# Mutating a minibinder against a Bacillales DUF5655 protein

The target is a DUF5655 domain-containing protein from Bacillales.

Target sequence: MKYSQREFSLELKELIKDTEQSFCAYNKVLLNEYGSIFTNINKKLVLELKKLGKDPFEPNFYSFVSVEIELDKITKVKIEVPIWKTKAYFKGIPLPQNIPGGQVFGKLITLEVAKDVMKEFIEDNSK

Starting minibinder: MKPDLIKLIAEISTDDKVKVILVKKVEEGEWRLVLISKDEESLEKIVEKVEKKLDVERLPEFEKANLRSQVIDDVDPNEPYPIVVFRVKN

Co-folded model of the target and the binder:
Amino acid sequence: MKYSQREFSLELKELIKDTEQSFCAYNKVLLNEYGSIFTNINKKLVLELKKLGKDPFEPNFYSFVSVEIELDKITKVKIEVPIWKTKAYFKGIPLPQNIPGGQVFGKLITLEVAKDVMKEFIEDNSK
Amino acid sequence: MKPDLIKLIAEISTDDKVKVILVKKVEEGEWRLVLISKDEESLEKIVEKVEKKLDVERLPEFEKANLRSQVIDDVDPNEPYPIVVFRVKN
Repeated sequence: MKYSQREFSLELKELIKDTEQSFCAYNKVLLNEYGSIFTNINKKLVLELKKLGKDPFEPNFYSFVSVEIELDKITKVKIEVPIWKTKAYFKGIPLPQNIPGGQVFGKLITLEVAKDVMKEFIEDNSK
Repeated sequence: MKPDLIKLIAEISTDDKVKVILVKKVEEGEWRLVLISKDEESLEKIVEKVEKKLDVERLPEFEKANLRSQVIDDVDPNEPYPIVVFRVKN
């Protein structure tokens, strides 16, 4: 779902936080379900919510889930699942920062598709 | 990810001097292979092995700016490391 700067409300901020919390809860479910399977094959499943930036309504904010399988101390395989990401634009051209006359847009993930991708990745690598 | 890629990565990662990260950004749909090392000679040896064994395209320096989230836990921001990034072709 794409959001323009006009739609940056307290309700949207709560929706972003609720979405992030839903992924944190799902990370725990997946770790409970699959964690020992990976340990039994000398690998480690790591799931974390990560954030770049402090304010979800500023440009270049990025919250995401990292699903990682540590094959050994120096080798890992991972996917990066975006939750909420903002960019500044001027006349449709992305900018490194917002300028007068520019706008900030945000994109929020669709929960069902992302969770299916996370589980598929884990299952494909659990053998 | 295909089992063949996992096996090849395990063969490549035998050198403790080079970190190997295979990563996919779900939105972009492509796999990237990231090689990180303080030792440039070891890094170039692994780069040659990757290019011989895998169907990859080496990304230029200007495209590396988008890697921050992919390497955030694997580099010390106070000690930049040489990094080589490949796009893995299907």

All structures and binding outcomes here are computed predictions, and none comes from an assay.

## L22Y

Binder Leu22, in the first strand, forms backbone hydrogen bonds with target Lys76 and Lys78 and rests against Val77. What happens with a tyrosine here?

Predicted affinity falls sharply, and the candidate has no reliable placement on the target. The ring may be too bulky for the paired strands.

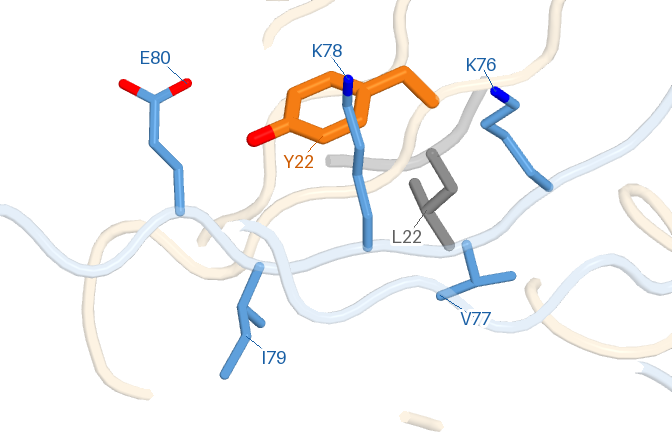
L22Y overlaid on the earlier pose near target Lys76, Val77 and Lys78, with the old side chain gray, the new one orange and target residues blue. In every panel, a dashed line is a polar contact in that particular model; the text follows the consensus of the predictions, so the two can differ.

## V23W, K24E, V26L and D74S

Binder Val23 touches target Lys78, Lys24 pairs with the target backbone, Val26 meets target Ile79, Val81 and Val117, and Asp74 forms a salt bridge with target Lys76. How does replacing all four turn out?

The candidate is predicted to bind far worse, with no dependable complex. Crowding or the missing salt bridge could be responsible.

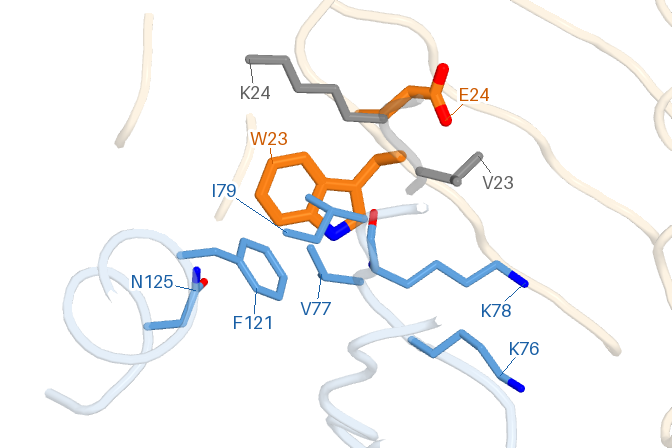
V23W and K24E on the earlier pose, near target Val77, Lys78 and Phe121.

## D74E

Binder Asp74, in the third helix, pairs its charge with target Lys76. What if it keeps that charge and grows by one carbon?

This is expected to hurt badly. The binding geometry becomes uncertain, leaving no contacts to explain why.

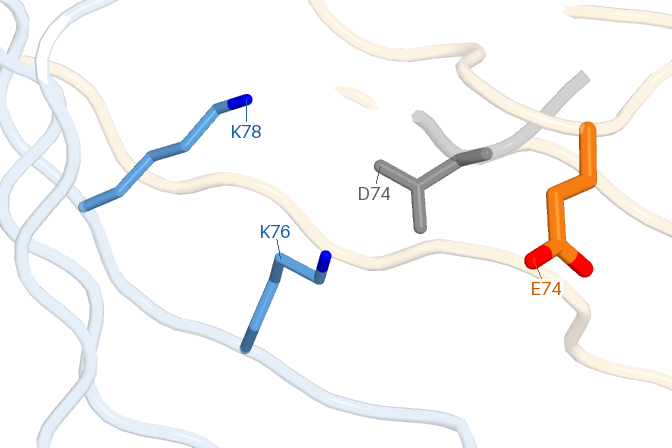
D74E on the earlier pose, beside target Lys76 and Lys78.

## S13E, V26I, E27A and I72P

Binder Val26 occupies a hydrophobic patch and Glu27 touches target Pro82, while binder Ser13 and Ile72 only graze the target. Where do these mutations lead?

Predicted affinity drops steeply, and no convincing arrangement emerges. Proline may disrupt the binder's third helix, though its effect is not isolated.

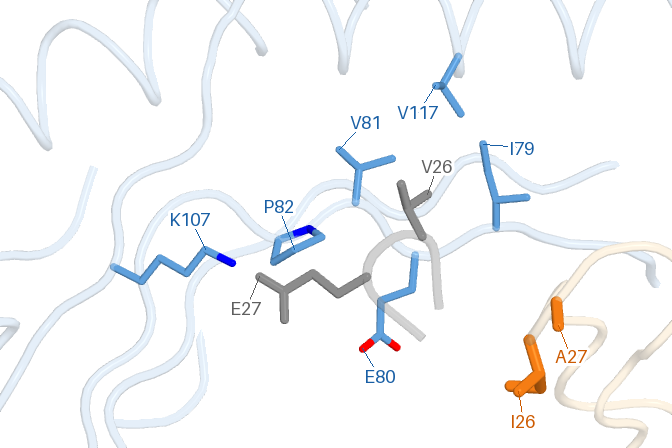
V26I and E27A on the earlier pose, near target Ile79, Val81 and Pro82.

## I6V, D16S, L22T and E27D

Binder Leu22 and Glu27 contact target Val77 and Pro82, respectively, and binder Ile6 and Asp16 lie at the fringe. What comes of shrinking all four?

The mutations are predicted to impair binding severely, leaving the pose unsettled. One possible cause is that polar threonine covers target Val77 poorly.

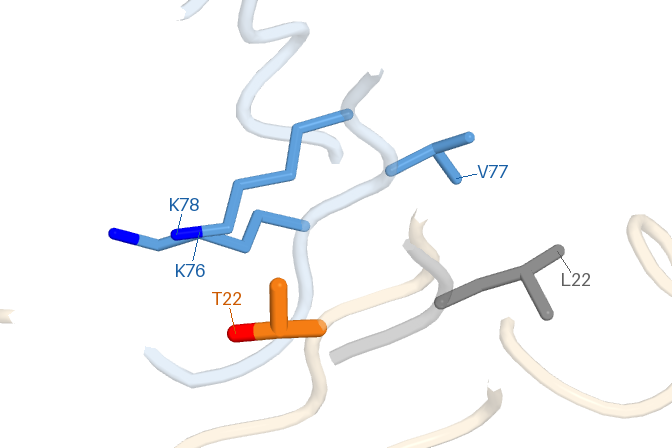
L22T on the earlier pose, beside target Lys76, Val77 and Lys78.

## I21V

Binder Ile21 lies against target Lys76 and Lys78. How much does one methyl group matter?

The candidate is predicted to bind much worse. Val21 touches only target Lys78, the binder shifts, and contacts with target Thr75 and Val77 disappear. In this setting, the methyl may help seat the strand.

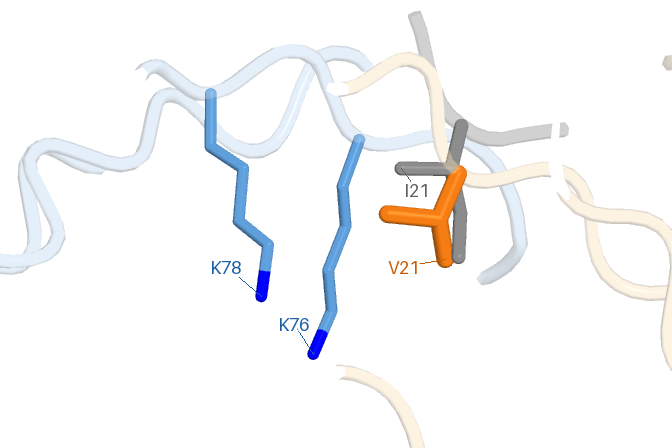
I21V beside target Lys76 and Lys78.

## S13Y and V26W

Binder Ser13 skims target Asp72, Ile74 and Thr75, while binder Val26 nestles among target Ile79, Val81 and Val117. How do aromatics fare in these loops?

They are expected to reduce affinity greatly, and no trustworthy pose results. Tryptophan may overfill the space valine occupies.

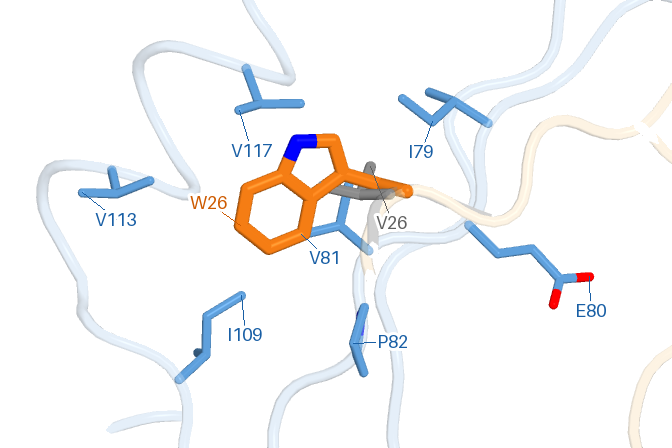
V26W among target Ile79, Val81 and Val117.

## K19W and I21E

Binder Lys19 brushes target Ile74, and binder Ile21 sits against target Lys76 and Lys78. What do a ring and a negative charge bring?

Predicted affinity falls a long way, with no clear binding mode. Lysines have long nonpolar stems, so losing hydrophobic contact may outweigh any charge attraction.

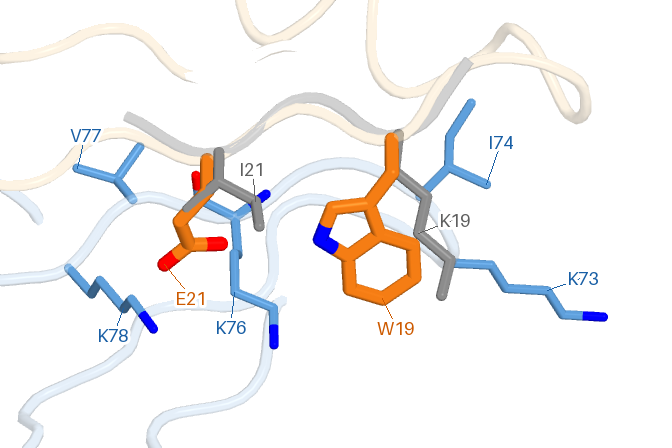
I21E and K19W on the earlier pose, near target Ile74, Lys76 and Lys78.

## K25F, V26E, E27D and S69A

Binder residues 25 to 27 run along target Ile79 to Pro82. Binder Ser69 touches target Tyr62 and Phe64 and hydrogen-bonds to Glu80. What follows from altering both regions?

The candidate is predicted to bind far worse and cannot be placed reliably. A charge at binder position 26, facing hydrophobic residues, is a plausible cause. The starting sequence remains the best design so far.

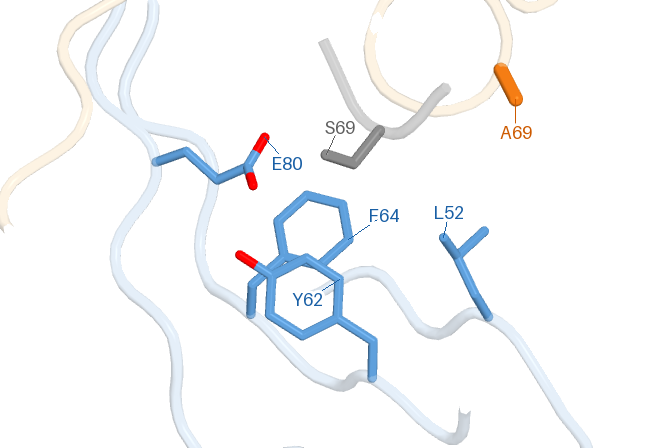
S69A on the earlier pose, near target Tyr62, Phe64 and Glu80.

## I21V and K25N

Binder Ile21 contacts target Lys76 and Lys78, and binder Lys25 leans on target Glu80. How does I21V behave alongside an asparagine at 25?

Predicted affinity rises, making this the best design so far. Val21 keeps both lysine contacts, while Asn25 hydrogen-bonds to target Tyr62 and touches Pro82, although binder Ser69 loses its hydrogen bond. Since I21V alone is expected to hurt, K25N probably supplies the gain, perhaps by anchoring the strand's end.

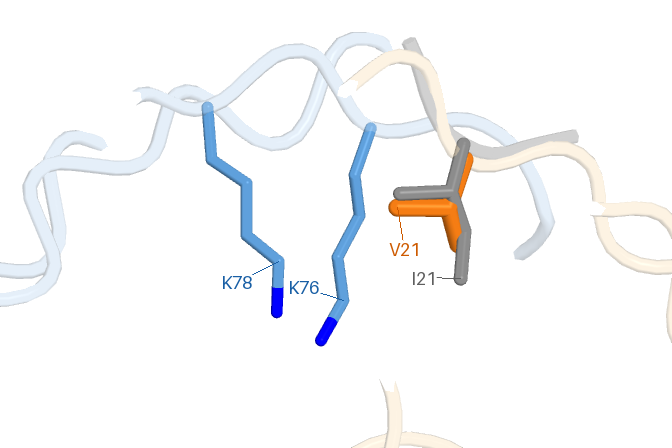
I21V with target Lys76 and Lys78.

## K24R, N25Y, W31Y and D73G

Binder Lys24 pairs with the target backbone, and binder Asn25, Trp31 and Asp73 engage target Tyr62, Val77 and Lys50, respectively. What does exchanging them do?

It is predicted to impair binding heavily. Arg24 keeps the pairing and reaches target Ile79, but Tyr25 trades its hydrogen bond for contact with target Glu80, and binder Tyr31 and Gly73 make no lasting contact. The losses likely outweigh the additions.

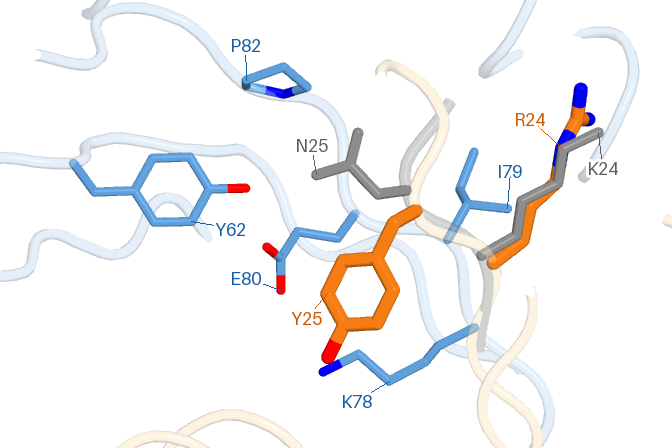
K24R and N25Y near target Tyr62, Ile79 and Glu80.

## V18T and K24G

Binder Val18 grazes target Ile74, and binder Lys24 bonds through its backbone to target Lys78 and Glu80. Do these side chains matter?

The candidate is predicted to bind worse. Thr18 and Gly24 preserve those contacts, but hydrogen bonds from binder Ser13 to target Thr75 and binder Asn25 to target Tyr62 vanish. Flexible glycine may loosen the strand.

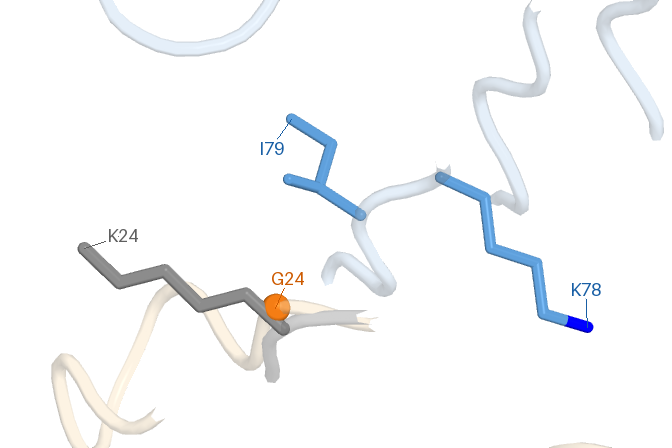
K24G beside target Lys78 and Ile79.

## V18F and D74G

Binder Val18 sits at the edge of target Ile74, and binder Asp74 now forms salt bridges with target Lys76 and Lys78. What if the first grows and the second loses its side chain?

Predicted affinity plunges, and the complex is poorly defined. Glycine removes the charge and may weaken the helix, though phenylalanine could also contribute.

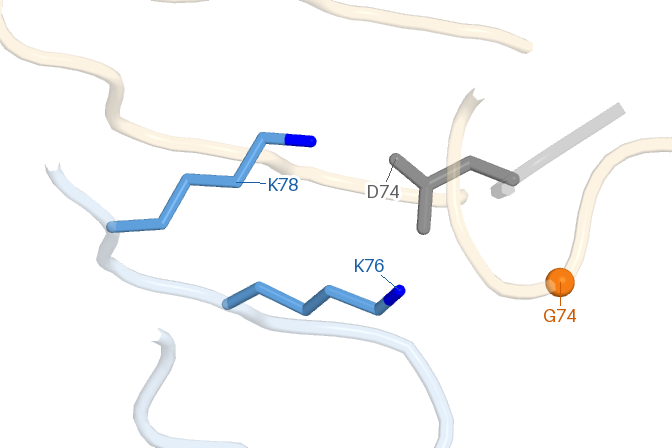
D74G on the earlier pose, near target Lys76 and Lys78.

## K2L

Binder Lys2, in the first helix, has no persistent contact with the target. Does leucine make a difference?

It is predicted to improve binding, and joins I21V and K25N in the best design so far. Leu2 meets target Phe121, binder Ile6 reaches target Val77, and binder Ser69 regains its bond to target Glu80. Covering more hydrophobic surface is the likely benefit.

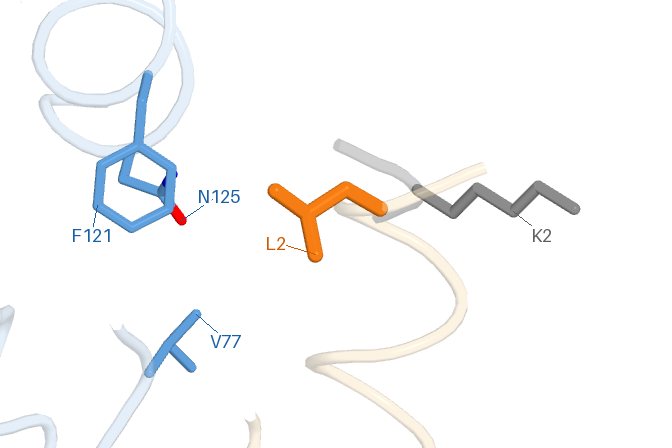
K2L near target Val77, Phe121 and Asn125.

## S13A and E27A

Binder Ser13 hydrogen-bonds to target Thr75, while binder Glu27 touches target Pro82 and forms a salt bridge with Lys107. What happens when both become alanine?

Predicted affinity is about the same, and neither mutation is kept. Ala13 touches target Ile74, and Ala27 still meets target Pro82. The polar bonds may add little because water competes for them.

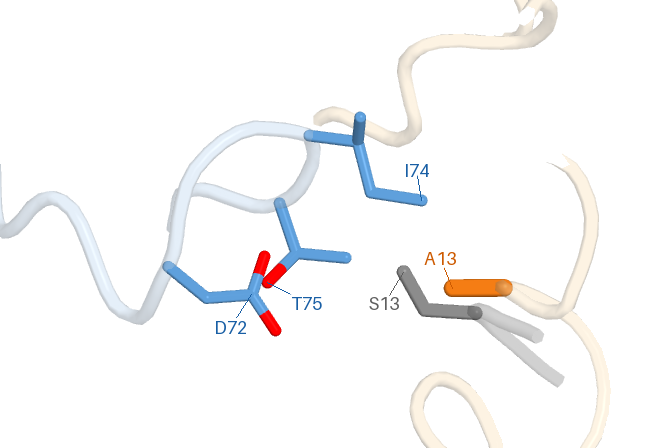
S13A beside target Asp72, Ile74 and Thr75.

## V71Q

Binder Val71, in the third helix, scarcely reaches target Lys78. What does a longer, polar residue offer?

Expected binding hardly changes, so valine stays. Gln71 gains a hydrogen bond involving the backbone with target Lys78, but binder Ser69 loses its Phe64 contact and Glu80 bond on the target. These effects may cancel.

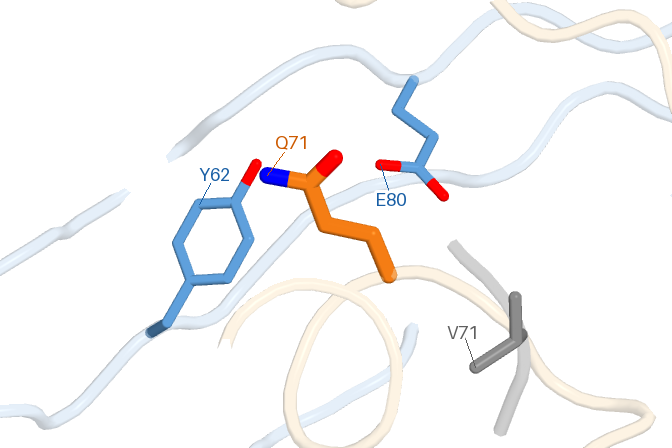
V71Q near target Tyr62 and Glu80, with the old binder overlaid on the new pose.

## A10L, D16P, D74E and P82I

Binder Ala10 and Pro82 lack steady target contacts, Asp16 brushes target Ile74, and Asp74 pairs with target Lys76. How does this combination fare?

It is expected to enhance affinity and becomes the best design so far. Leu10 reaches from the first helix to target Leu71 and Thr75. Glu74 bridges target Lys76 and Lys78, despite approaching the like charge of target Glu68. Binder Pro16 remains peripheral, and Ile82 makes no regular contact.

The leucine packing and salt bridges are plausible contributors, but neither is isolated. D74E alone is predicted to hurt the starting design badly, so its effect seems to depend on context.

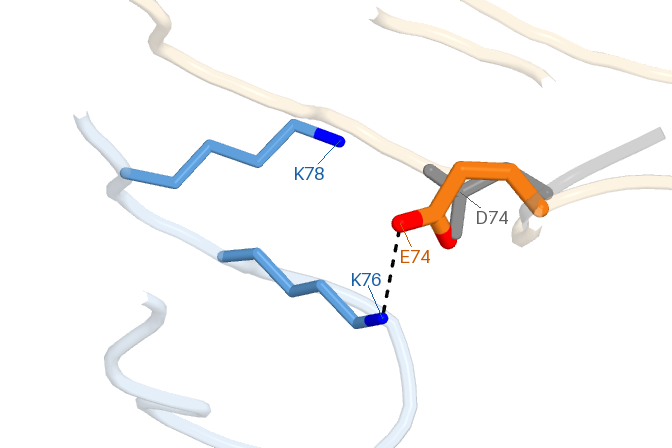
D74E with target Lys76 and Lys78.

## I6V, D15T, L22F and I72V

Binder Leu22 rests on target Val77, while binder Ile6, Asp15 and Ile72 make only glancing contacts. What results from phenylalanine at 22 plus these peripheral mutations?

The candidate is predicted to bind far worse. Phe22 retains leucine's contacts, but binder Leu10 leaves target Thr75 and binder Gln70 loses its bond to target Lys78. As with tyrosine, the ring may be too bulky, though the other mutations could share the blame.

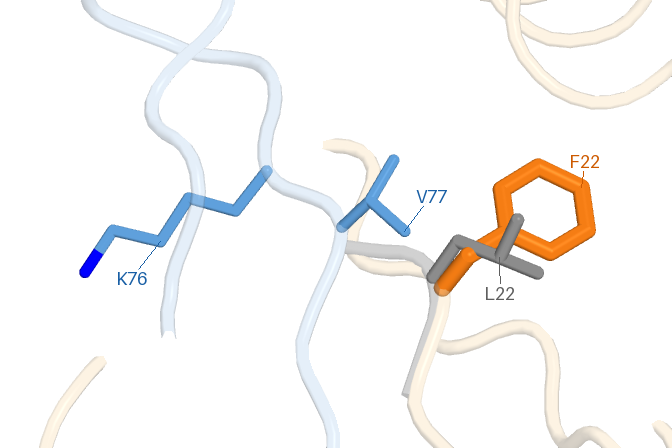
L22F beside target Lys76 and Val77.

## S13A, A65I, Q70G and V71R

Binder Ser13 and Gln70 hydrogen-bond to target Thr75 and Lys78, respectively, while binder Ala65 and Val71 have no stable target partner. Where does reworking them leave the design?

Predicted affinity stays roughly level, and the mutations are not adopted. Ala13 still touches target Thr75, and Gly70 disengages. Arg71 meets target Leu52 and Tyr62 and forms a salt bridge with Glu80, while binder Ser69 loses its contacts there. Arginine apparently takes over serine's role without adding to it.

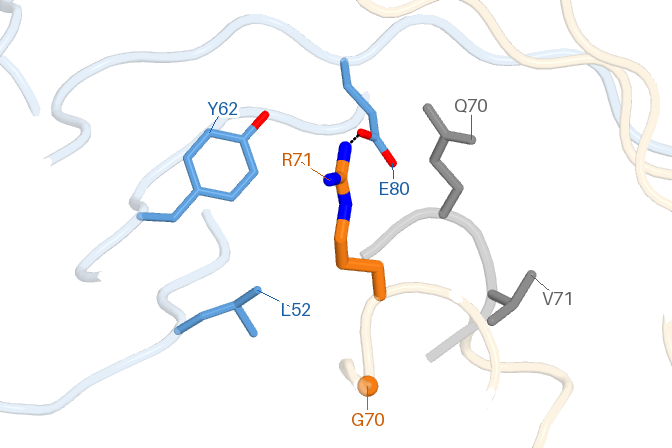
V71R and Q70G near target Leu52, Tyr62 and Glu80, with the old binder overlaid on the new pose.

## The final design: K2L, A10L, D16P, I21V, K25N, D74E and P82I

The best design overall is predicted to bind far better than the start, with a confidently modelled interface.

Final sequence: MLPDLIKLILEISTDPKVKVVLVKNVEEGEWRLVLISKDEESLEKIVEKVEKKLDVERLPEFEKANLRSQVIDEVDPNEPYIIVVFRVKN

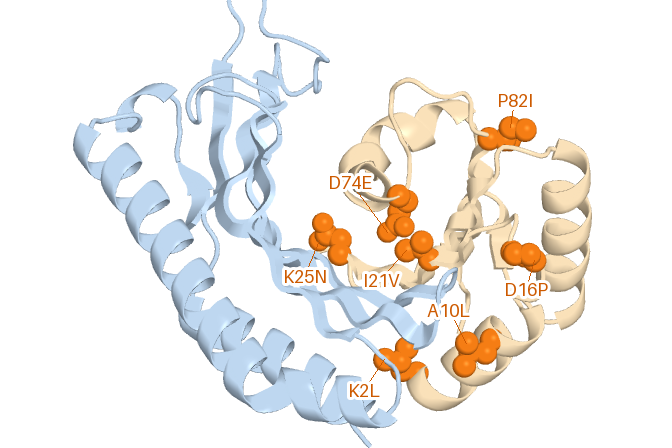
The final complex, with the target pale blue, the binder pale orange and side chains that differ from the start as orange spheres.

What does this target want from a binder? The predictions favor a strand whose backbone, at binder positions 20, 22, 24 and 26, pairs with target Ile74 to Glu80. Modest aliphatic side chains suit it: binder Leu22 against target Val77, Val21 and Val23 along the target's lysines, and Val26 among target Ile79, Val81 and Val117. Asparagine at binder position 25 adds a hydrogen bond to target Tyr62.

Around that strand, the predictions favor leucine at binder position 2, covering target Phe121, and probably at 10, covering target Leu71 and Thr75. The third helix supplies acidic residues at 73 and 74 for target Lys50, Lys76 and Lys78, and a polar partner, such as Ser69, for target Glu80. Binder positions 13 and 27 tolerate alanine.

The predictions disfavor aromatics at binder position 22. Less certainly, because the mutations come in groups, they disfavor bulk or charge at 26 and glycine at 24, 73 or 74. Even conservative mutations such as I21V and D74E need judging in context, since each is predicted to hurt alone yet belongs to the final design.